User: The CdiI immunity protein domain-containing protein from Brenneria presents a largely helical site where aromatic and aliphatic groups mingle with polar ones. How can a nanobody cover the greasy parts while satisfying the hydrogen-bonding groups among them?

Target: MDDYPLLRNLIGAYFNQDIDIIAGTDSFEGQVEYYLADASEGFLRALTAEMDEFEARHPGELDDAFMQTFHPEVEIDDVGQFFADFRAIIQSKRNV

Starting nanobody: EVQLVESGGGLVQAGGSLRLSCVASGIASIGGFLAWYRQPPGNERDWVATIFGVFATYADSVKGRFTVSRDNAKNTLYLQMNSLEPEDTATYYCWDVDNAIWGQGTLVTVSS

Folding the sequences together gives this model.
Amino acid sequence: MDDYPLLRNLIGAYFNQDIDIIAGTDSFEGQVEYYLADASEGFLRALTAEMDEFEARHPGELDDAFMQTFHPEVEIDDVGQFFADFRAIIQSKRNV
Amino acid sequence: EVQLVESGGGLVQAGGSLRLSCVASGIASIGGFLAWYRQPPGNERDWVATIFGVFATYADSVKGRFTVSRDNAKNTLYLQMNSLEPEDTATYYCWDVDNAIWGQGTLVTVSS
């Protein structure tokens, strides 16, 4: 399924022009942690799987495909790095 | 036994409104990330809306007309559908990501 509902919620509902007000911080890590504050392991696994699938389906065109699919309100210059940074924060939640 | 049961579907004229419910049973709480999908007759299942906490998103075709909400005390997900169009005719399904379950669906028919 090419709907990506978890990514659509993250990008469409959360990472918008008001994100610093919503999250109460300018830092990317703080913004991600606010969104994931109550996320279950099932949600984190599903979100990570969507990121993996999106990357796998768009080799060499990840940034353009992301912009055309999700129409983010804020600029995400390097989607691969965005996903990598997001995964790193998820990994830090899973560690002790 | 874990179940999601949709209700509130029916026949409605164009311009009308319906409110769908999705009630979870067999679990302590409905999941944090919930979605509505719909399957028009003879077509694939399409995403309609998601809600995660207070964050809701909508497909472009329903934005401004449909509102998703939840009542955690009742383990219930809602979809308020206003300004219905014949193109909204479909079986509507709820999906709970955290518990990995789908509802059985409720039919909405919008007549012109």

Reply: We can compare substitutions in the nanobody, judging each against the working design, meaning the best so far. All structures and binding effects here are predictions, not experimental findings. Numbering is sequential along each chain, rather than by an antibody scheme.

User: In CDR2, F52 rests against target Y35, A39 and F43, and F55 against target A13, Y14, I22 and Y35. What do F52R and F55W do together?

Reply: Predicted binding is sharply reduced, and no reliable complex emerges. A charge in a hydrophobic patch or an oversized ring could be responsible.

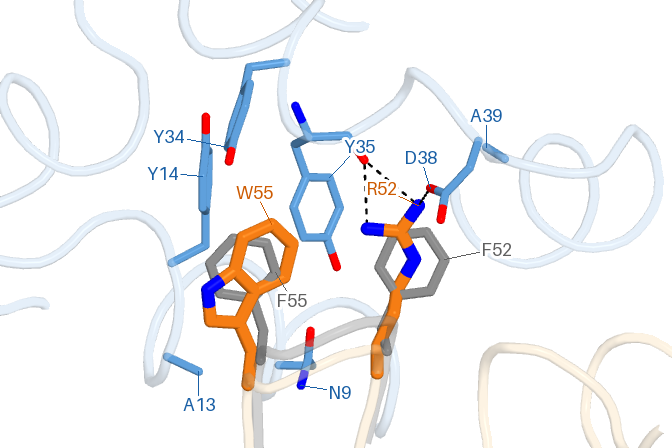
F52R and F55W near target Y14 and Y35, with old side chains gray, new ones orange and target residues blue. Each close-up shows one of several predicted models, with close polar atoms joined by dashes; the discussion ignores those that don't recur across predictions.

User: What about I51H, at a CDR2 position that only grazes target N9?

Reply: It is expected to help, and joins the working design. Histidine also just grazes N9, so the contacts do not explain the gain.

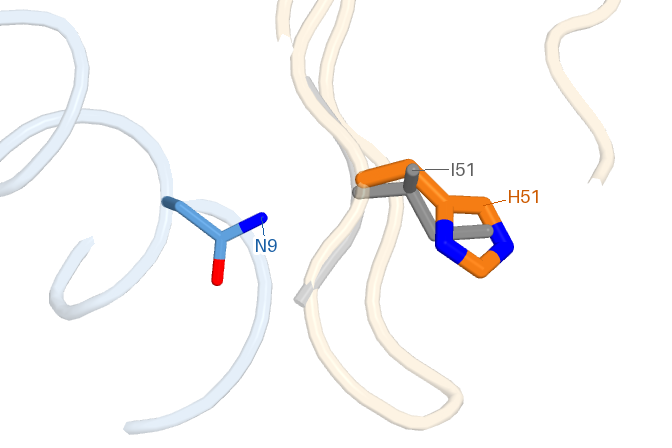
I51H beside target N9.

User: Nanobody F52 now lies against target Y35 and F43. How does F52L fare?

Reply: Predicted binding is greatly reduced, with no dependable placement. Leucine is still hydrophobic, so the ring's size and flat shape probably matter.

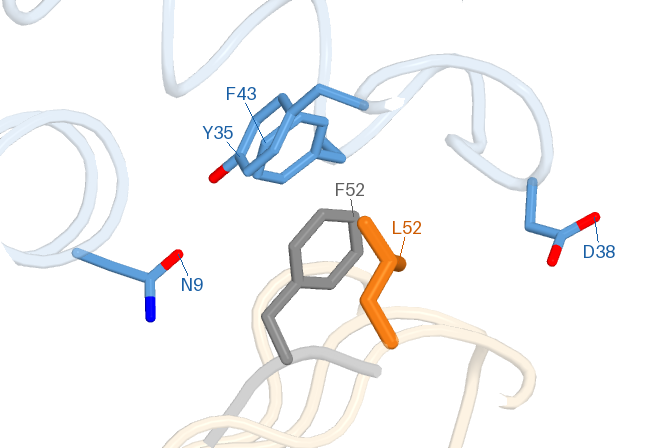
F52L near target Y35 and F43.

User: And F52D with V97Q, where the CDR3 valine touches target L6 and F43?

Reply: The pair is expected to hurt badly, leaving no convincing complex. Both bring polar groups to a greasy surface, though their effects cannot be separated.

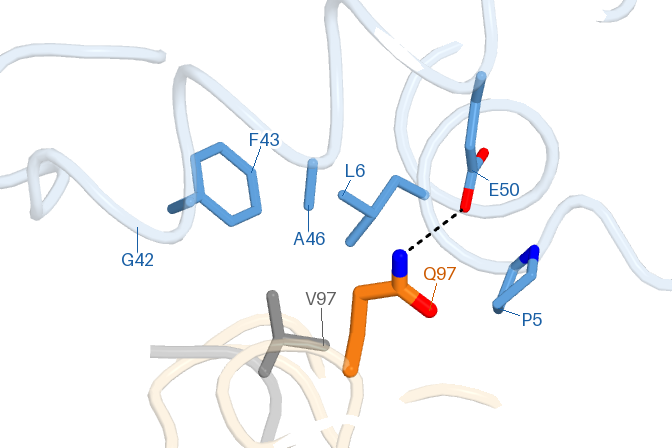
V97Q near target L6 and F43.

User: Besides its ring contacts, nanobody F55 makes a backbone hydrogen bond with target N9. What does F55L do?

Reply: It strongly reduces predicted binding, and the placement becomes uncertain. Leucine may cover too little of the surface around target Y14, I22 and Y35.

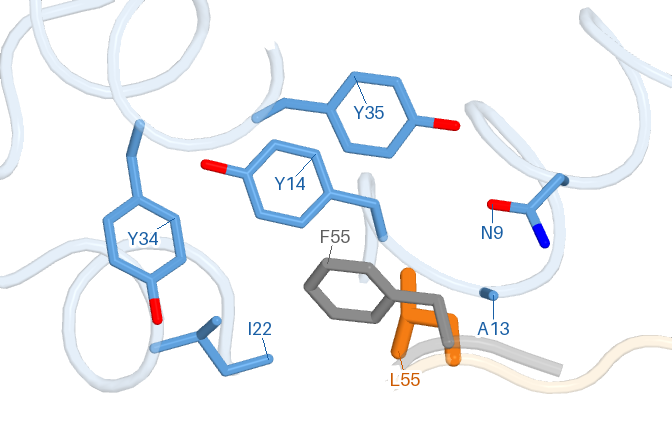
F55L laid onto the earlier design's pose, near target Y14, I22 and Y35.

User: What if that ring becomes an acid, with F55E?

Reply: That is expected to hurt severely. No reliable contacts emerge; the carboxylate may lose water without finding a compensating partner.

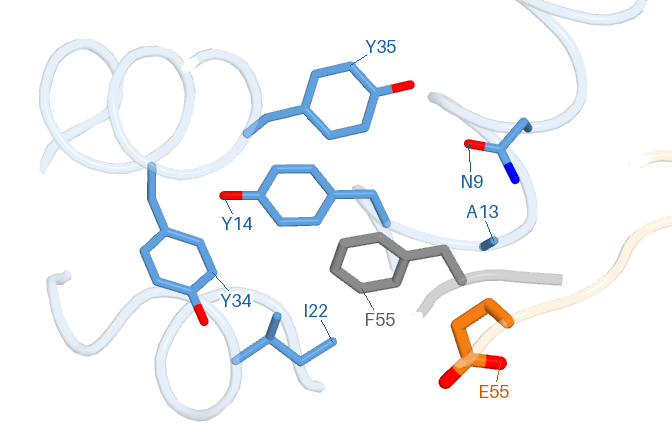
F55E near target A13, Y14 and Y35.

User: W95 in CDR3 only brushes target P5. What happens with W95L?

Reply: Predicted binding is much reduced, with no settled complex. That light contact does not explain the loss; perhaps tryptophan supports the nanobody's own binding surface.

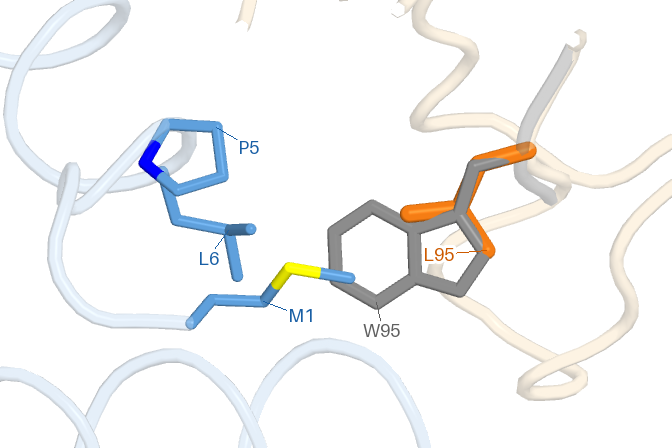
W95L overlaid on the earlier design's pose, near target P5 and L6.

User: A56 in CDR2 scarcely reaches target N9 and A13. How about A56L?

Reply: It is expected to hurt. Leucine adds no real contact, while nanobody F33 and T50 lose target P5, and F55 loses target I22. The extra bulk may shift the fit.

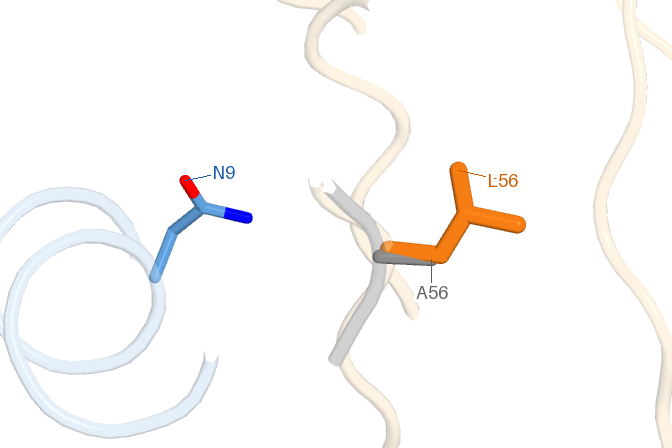
A56L beside target N9.

User: T50 in CDR2 touches target P5 and hydrogen-bonds to target N9. What if T50V accompanies F55W?

Reply: Predicted binding is reduced by a wide margin, without a trustworthy placement. Valine lacks threonine's hydrogen-bonding hydroxyl, but the larger ring could also be responsible.

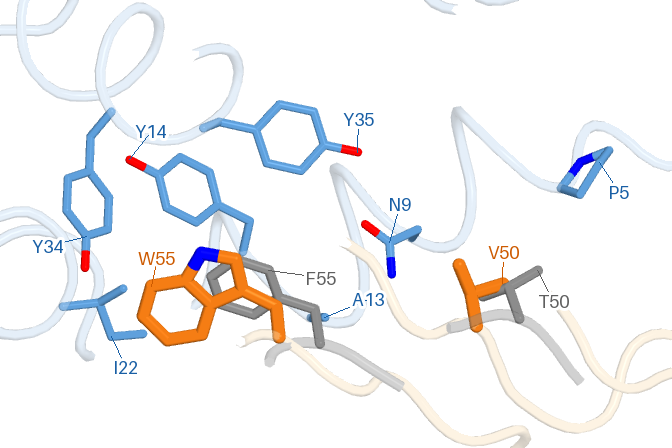
T50V and F55W near target P5, N9 and Y14.

User: F33 in CDR1 sits against target P5, L6, N9 and F43. What does F33Y do?

Reply: It is expected to hurt greatly, and no clear complex forms in the prediction. The added hydroxyl may lack room or a partner.

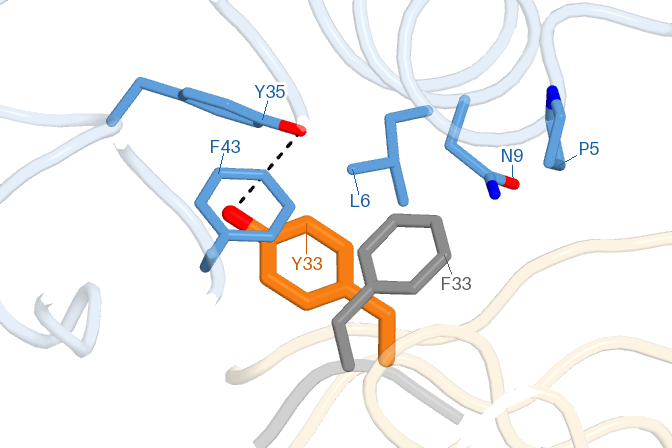
F33Y among target P5, L6, N9 and F43.

User: And F33E, among those same neighbors?

Reply: Predicted binding is sharply reduced, with the placement unresolved. Glutamate probably sacrifices ring packing while putting charge against nonpolar groups.

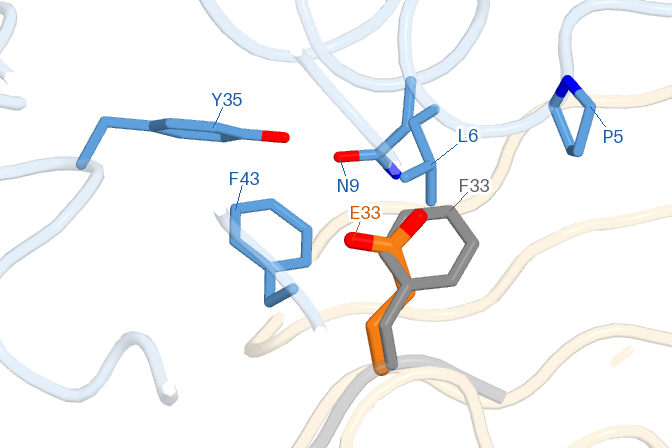
F33E near target L6 and F43.

User: How does the aliphatic substitution F33I compare?

Reply: It too is expected to hurt badly, giving no dependable complex. Hydrophobicity alone seems insufficient, as a branched chain cannot reproduce a flat ring.

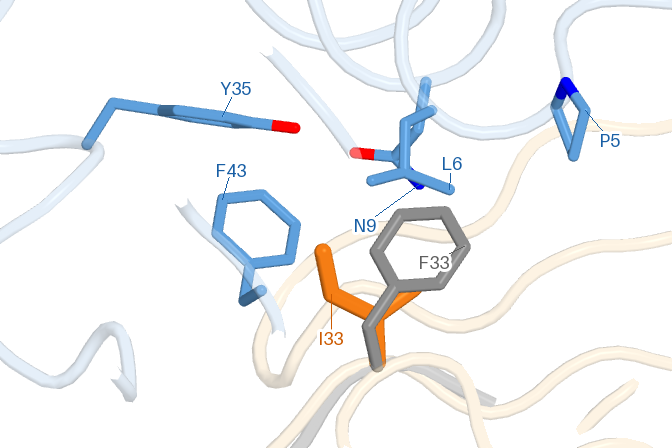
F33I laid onto the earlier design's pose, near target P5, L6 and F43.

User: Back at the ring facing target Y35 and F43, what about F52S?

Reply: Predicted binding is heavily reduced, and no credible arrangement remains. Small, polar serine would probably leave those aromatic surfaces uncovered.

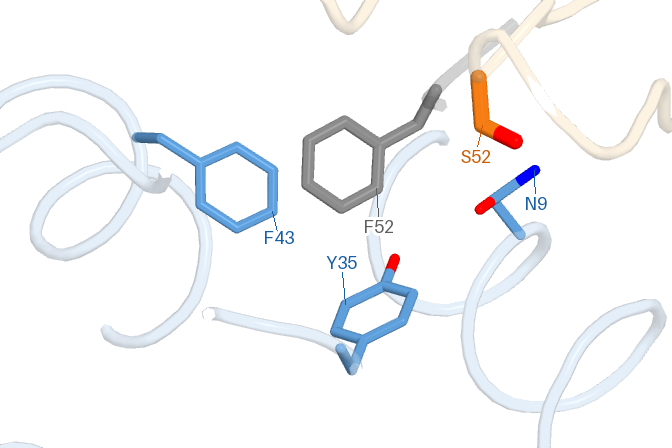
F52S near target Y35 and F43.

User: F55Y adds a hydroxyl to the ring touching target A13, Y14, I22 and Y35. What follows?

Reply: Predicted binding is reduced. Tyrosine keeps the backbone hydrogen bond with target N9 and most of the packing but loses I22, perhaps because accommodating the hydroxyl moves the ring.

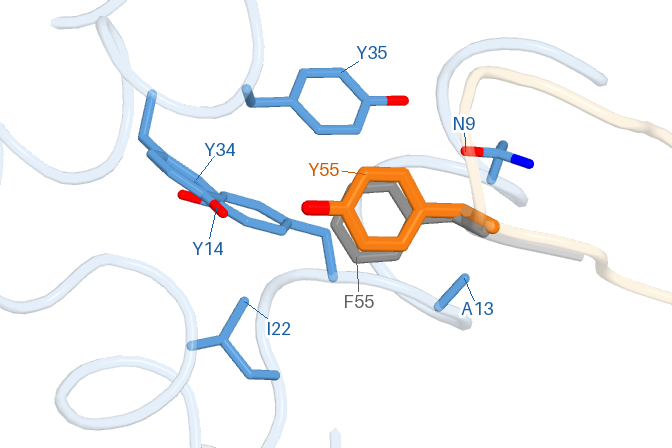
F55Y near target Y14, I22 and Y35.

User: What does T50R do at the contact with target P5 and N9?

Reply: It is expected to hurt severely, with no reliable placement. Arginine is probably too long for a spot where threonine both packs and hydrogen-bonds.

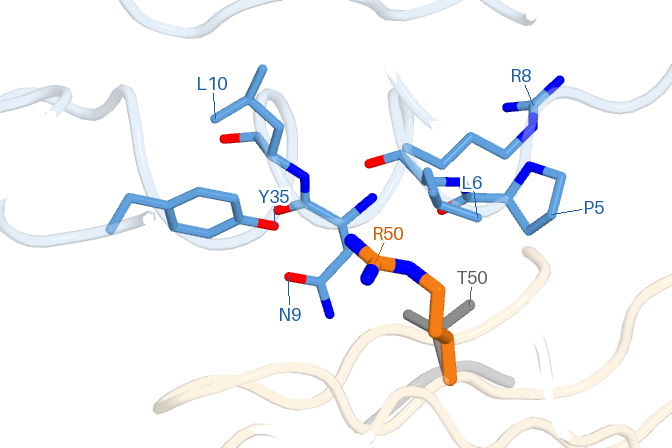
T50R overlaid on the earlier design's pose, near target P5, R8 and N9.

User: G53 in CDR2 has no steady target contact, while F55 covers the patch around target Y14. What about G53K with F55R?

Reply: Predicted binding is improved, and both enter the working design. K53 lies along target Y14, Y34 and Y35 and hydrogen-bonds to the backbone of Y34 and A37. R55 loses target N9 and Y35 but keeps A13, Y14 and I22, and hydrogen-bonds to the A13 backbone. Nanobody F52, V54 and R55 also gain backbone hydrogen bonds with target Y14.

These long side chains probably suit the site by packing with their stems and donating hydrogen bonds with their tips. Neither substitution can be credited alone.

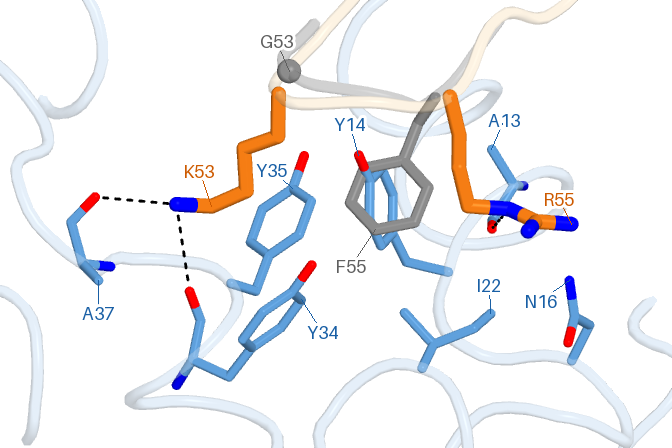
G53K and F55R near target A13, Y14, Y34 and A37.

User: D98 in CDR3 touches and hydrogen-bonds to target S40. How does D98N fare?

Reply: It is expected to hurt greatly, leaving the complex uncertain. Asparagine is similar in size, which suggests that the charge or stronger hydrogen-bond acceptance of aspartate matters.

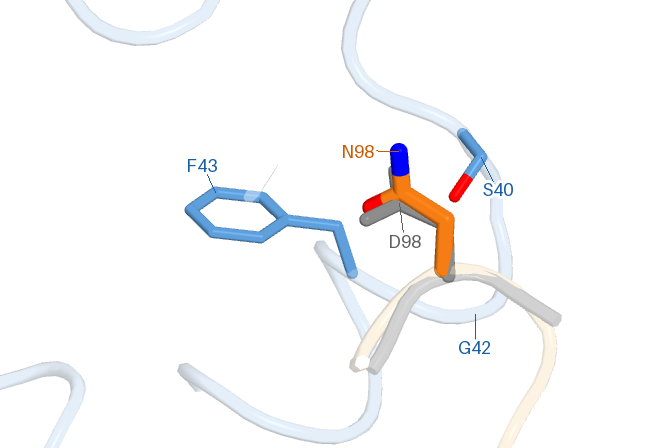
D98N near target S40, G42 and F43.

User: What about R55S, shortening the side chain that meets target A13, Y14 and I22?

Reply: Predicted binding is reduced. Serine touches and hydrogen-bonds to Y14 but loses A13 and I22. Nanobody W47 and V97 gain contacts with target P5 and F43, respectively, while T50 loses its hydrogen bond to target N9. Arginine's reach appears useful here.

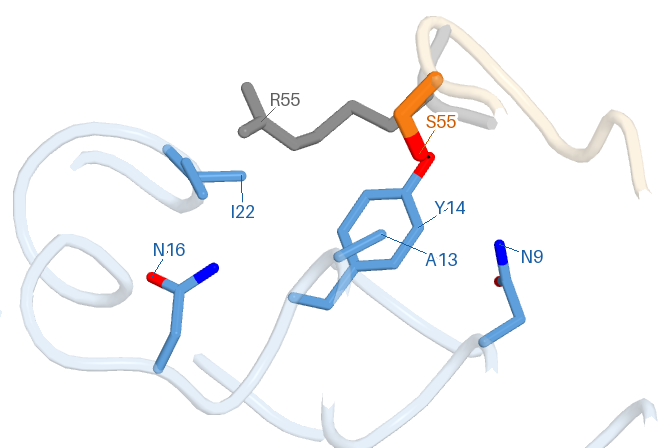
R55S near target A13, Y14 and I22.

User: T57 in CDR2 rests on target N9, G12 and A13. What does T57Y do?

Reply: It is expected to help, and the working design takes it on. Tyrosine keeps N9 and G12 and trades A13 for target R8. Its broad ring may fit well where glycine leaves the helix surface open.

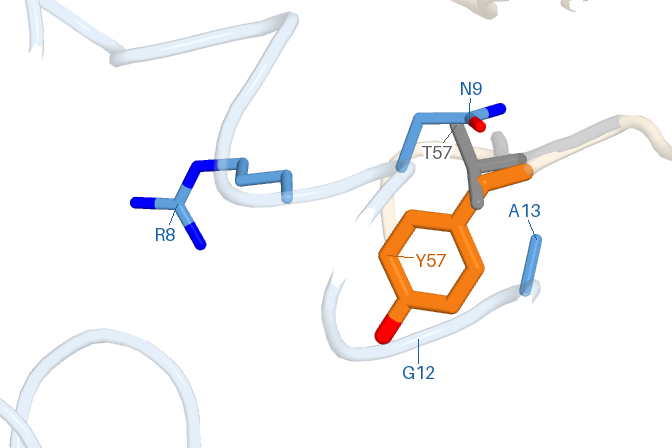
T57Y near target R8, N9, G12 and A13.

User: Which design is best overall?

Reply: The one carrying I51H, G53K, F55R and T57Y. Its predicted binding is greatly improved over the start, and its interface is modelled with confidence.

Final nanobody: EVQLVESGGGLVQAGGSLRLSCVASGIASIGGFLAWYRQPPGNERDWVATHFKVRAYYADSVKGRFTVSRDNAKNTLYLQMNSLEPEDTATYYCWDVDNAIWGQGTLVTVSS

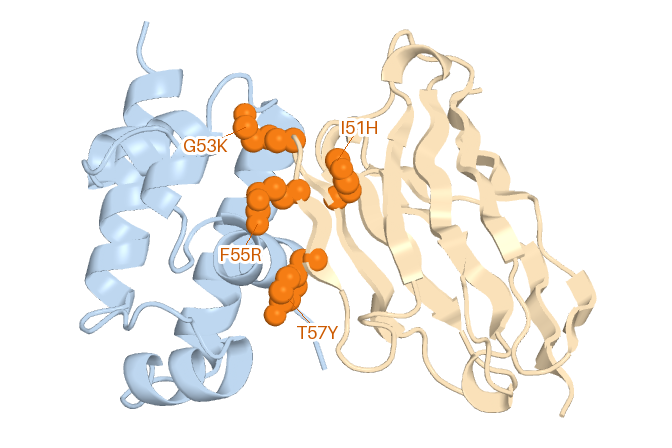
The final complex, with the target pale blue, the nanobody pale orange and the side chains from I51H, G53K, F55R and T57Y as orange spheres.

User: What does this target want from a binder?

Reply: The predictions favor an aromatic core with well-placed hydrogen bonds around it. Nanobody F33 covers target P5, L6, N9 and F43, while F52 meets target Y14, Y35 and F43. Compact T50 bonds to target N9, acidic D98 bonds to target S40, and bulky W95 is favored near target P5.

In CDR2, they favor the long, basic pair K53 and R55, which pack around target Y14 and reach the target backbone. They also favor aromatic Y57 over target R8, N9 and G12, and H51 for reasons the contacts leave unclear.

They argue against replacing the rings at nanobody positions 33, 52 and 95, even with the aliphatic residues tried, and against arginine at 50, leucine at 56, a neutral amide at 98, and short or acidic side chains at 55.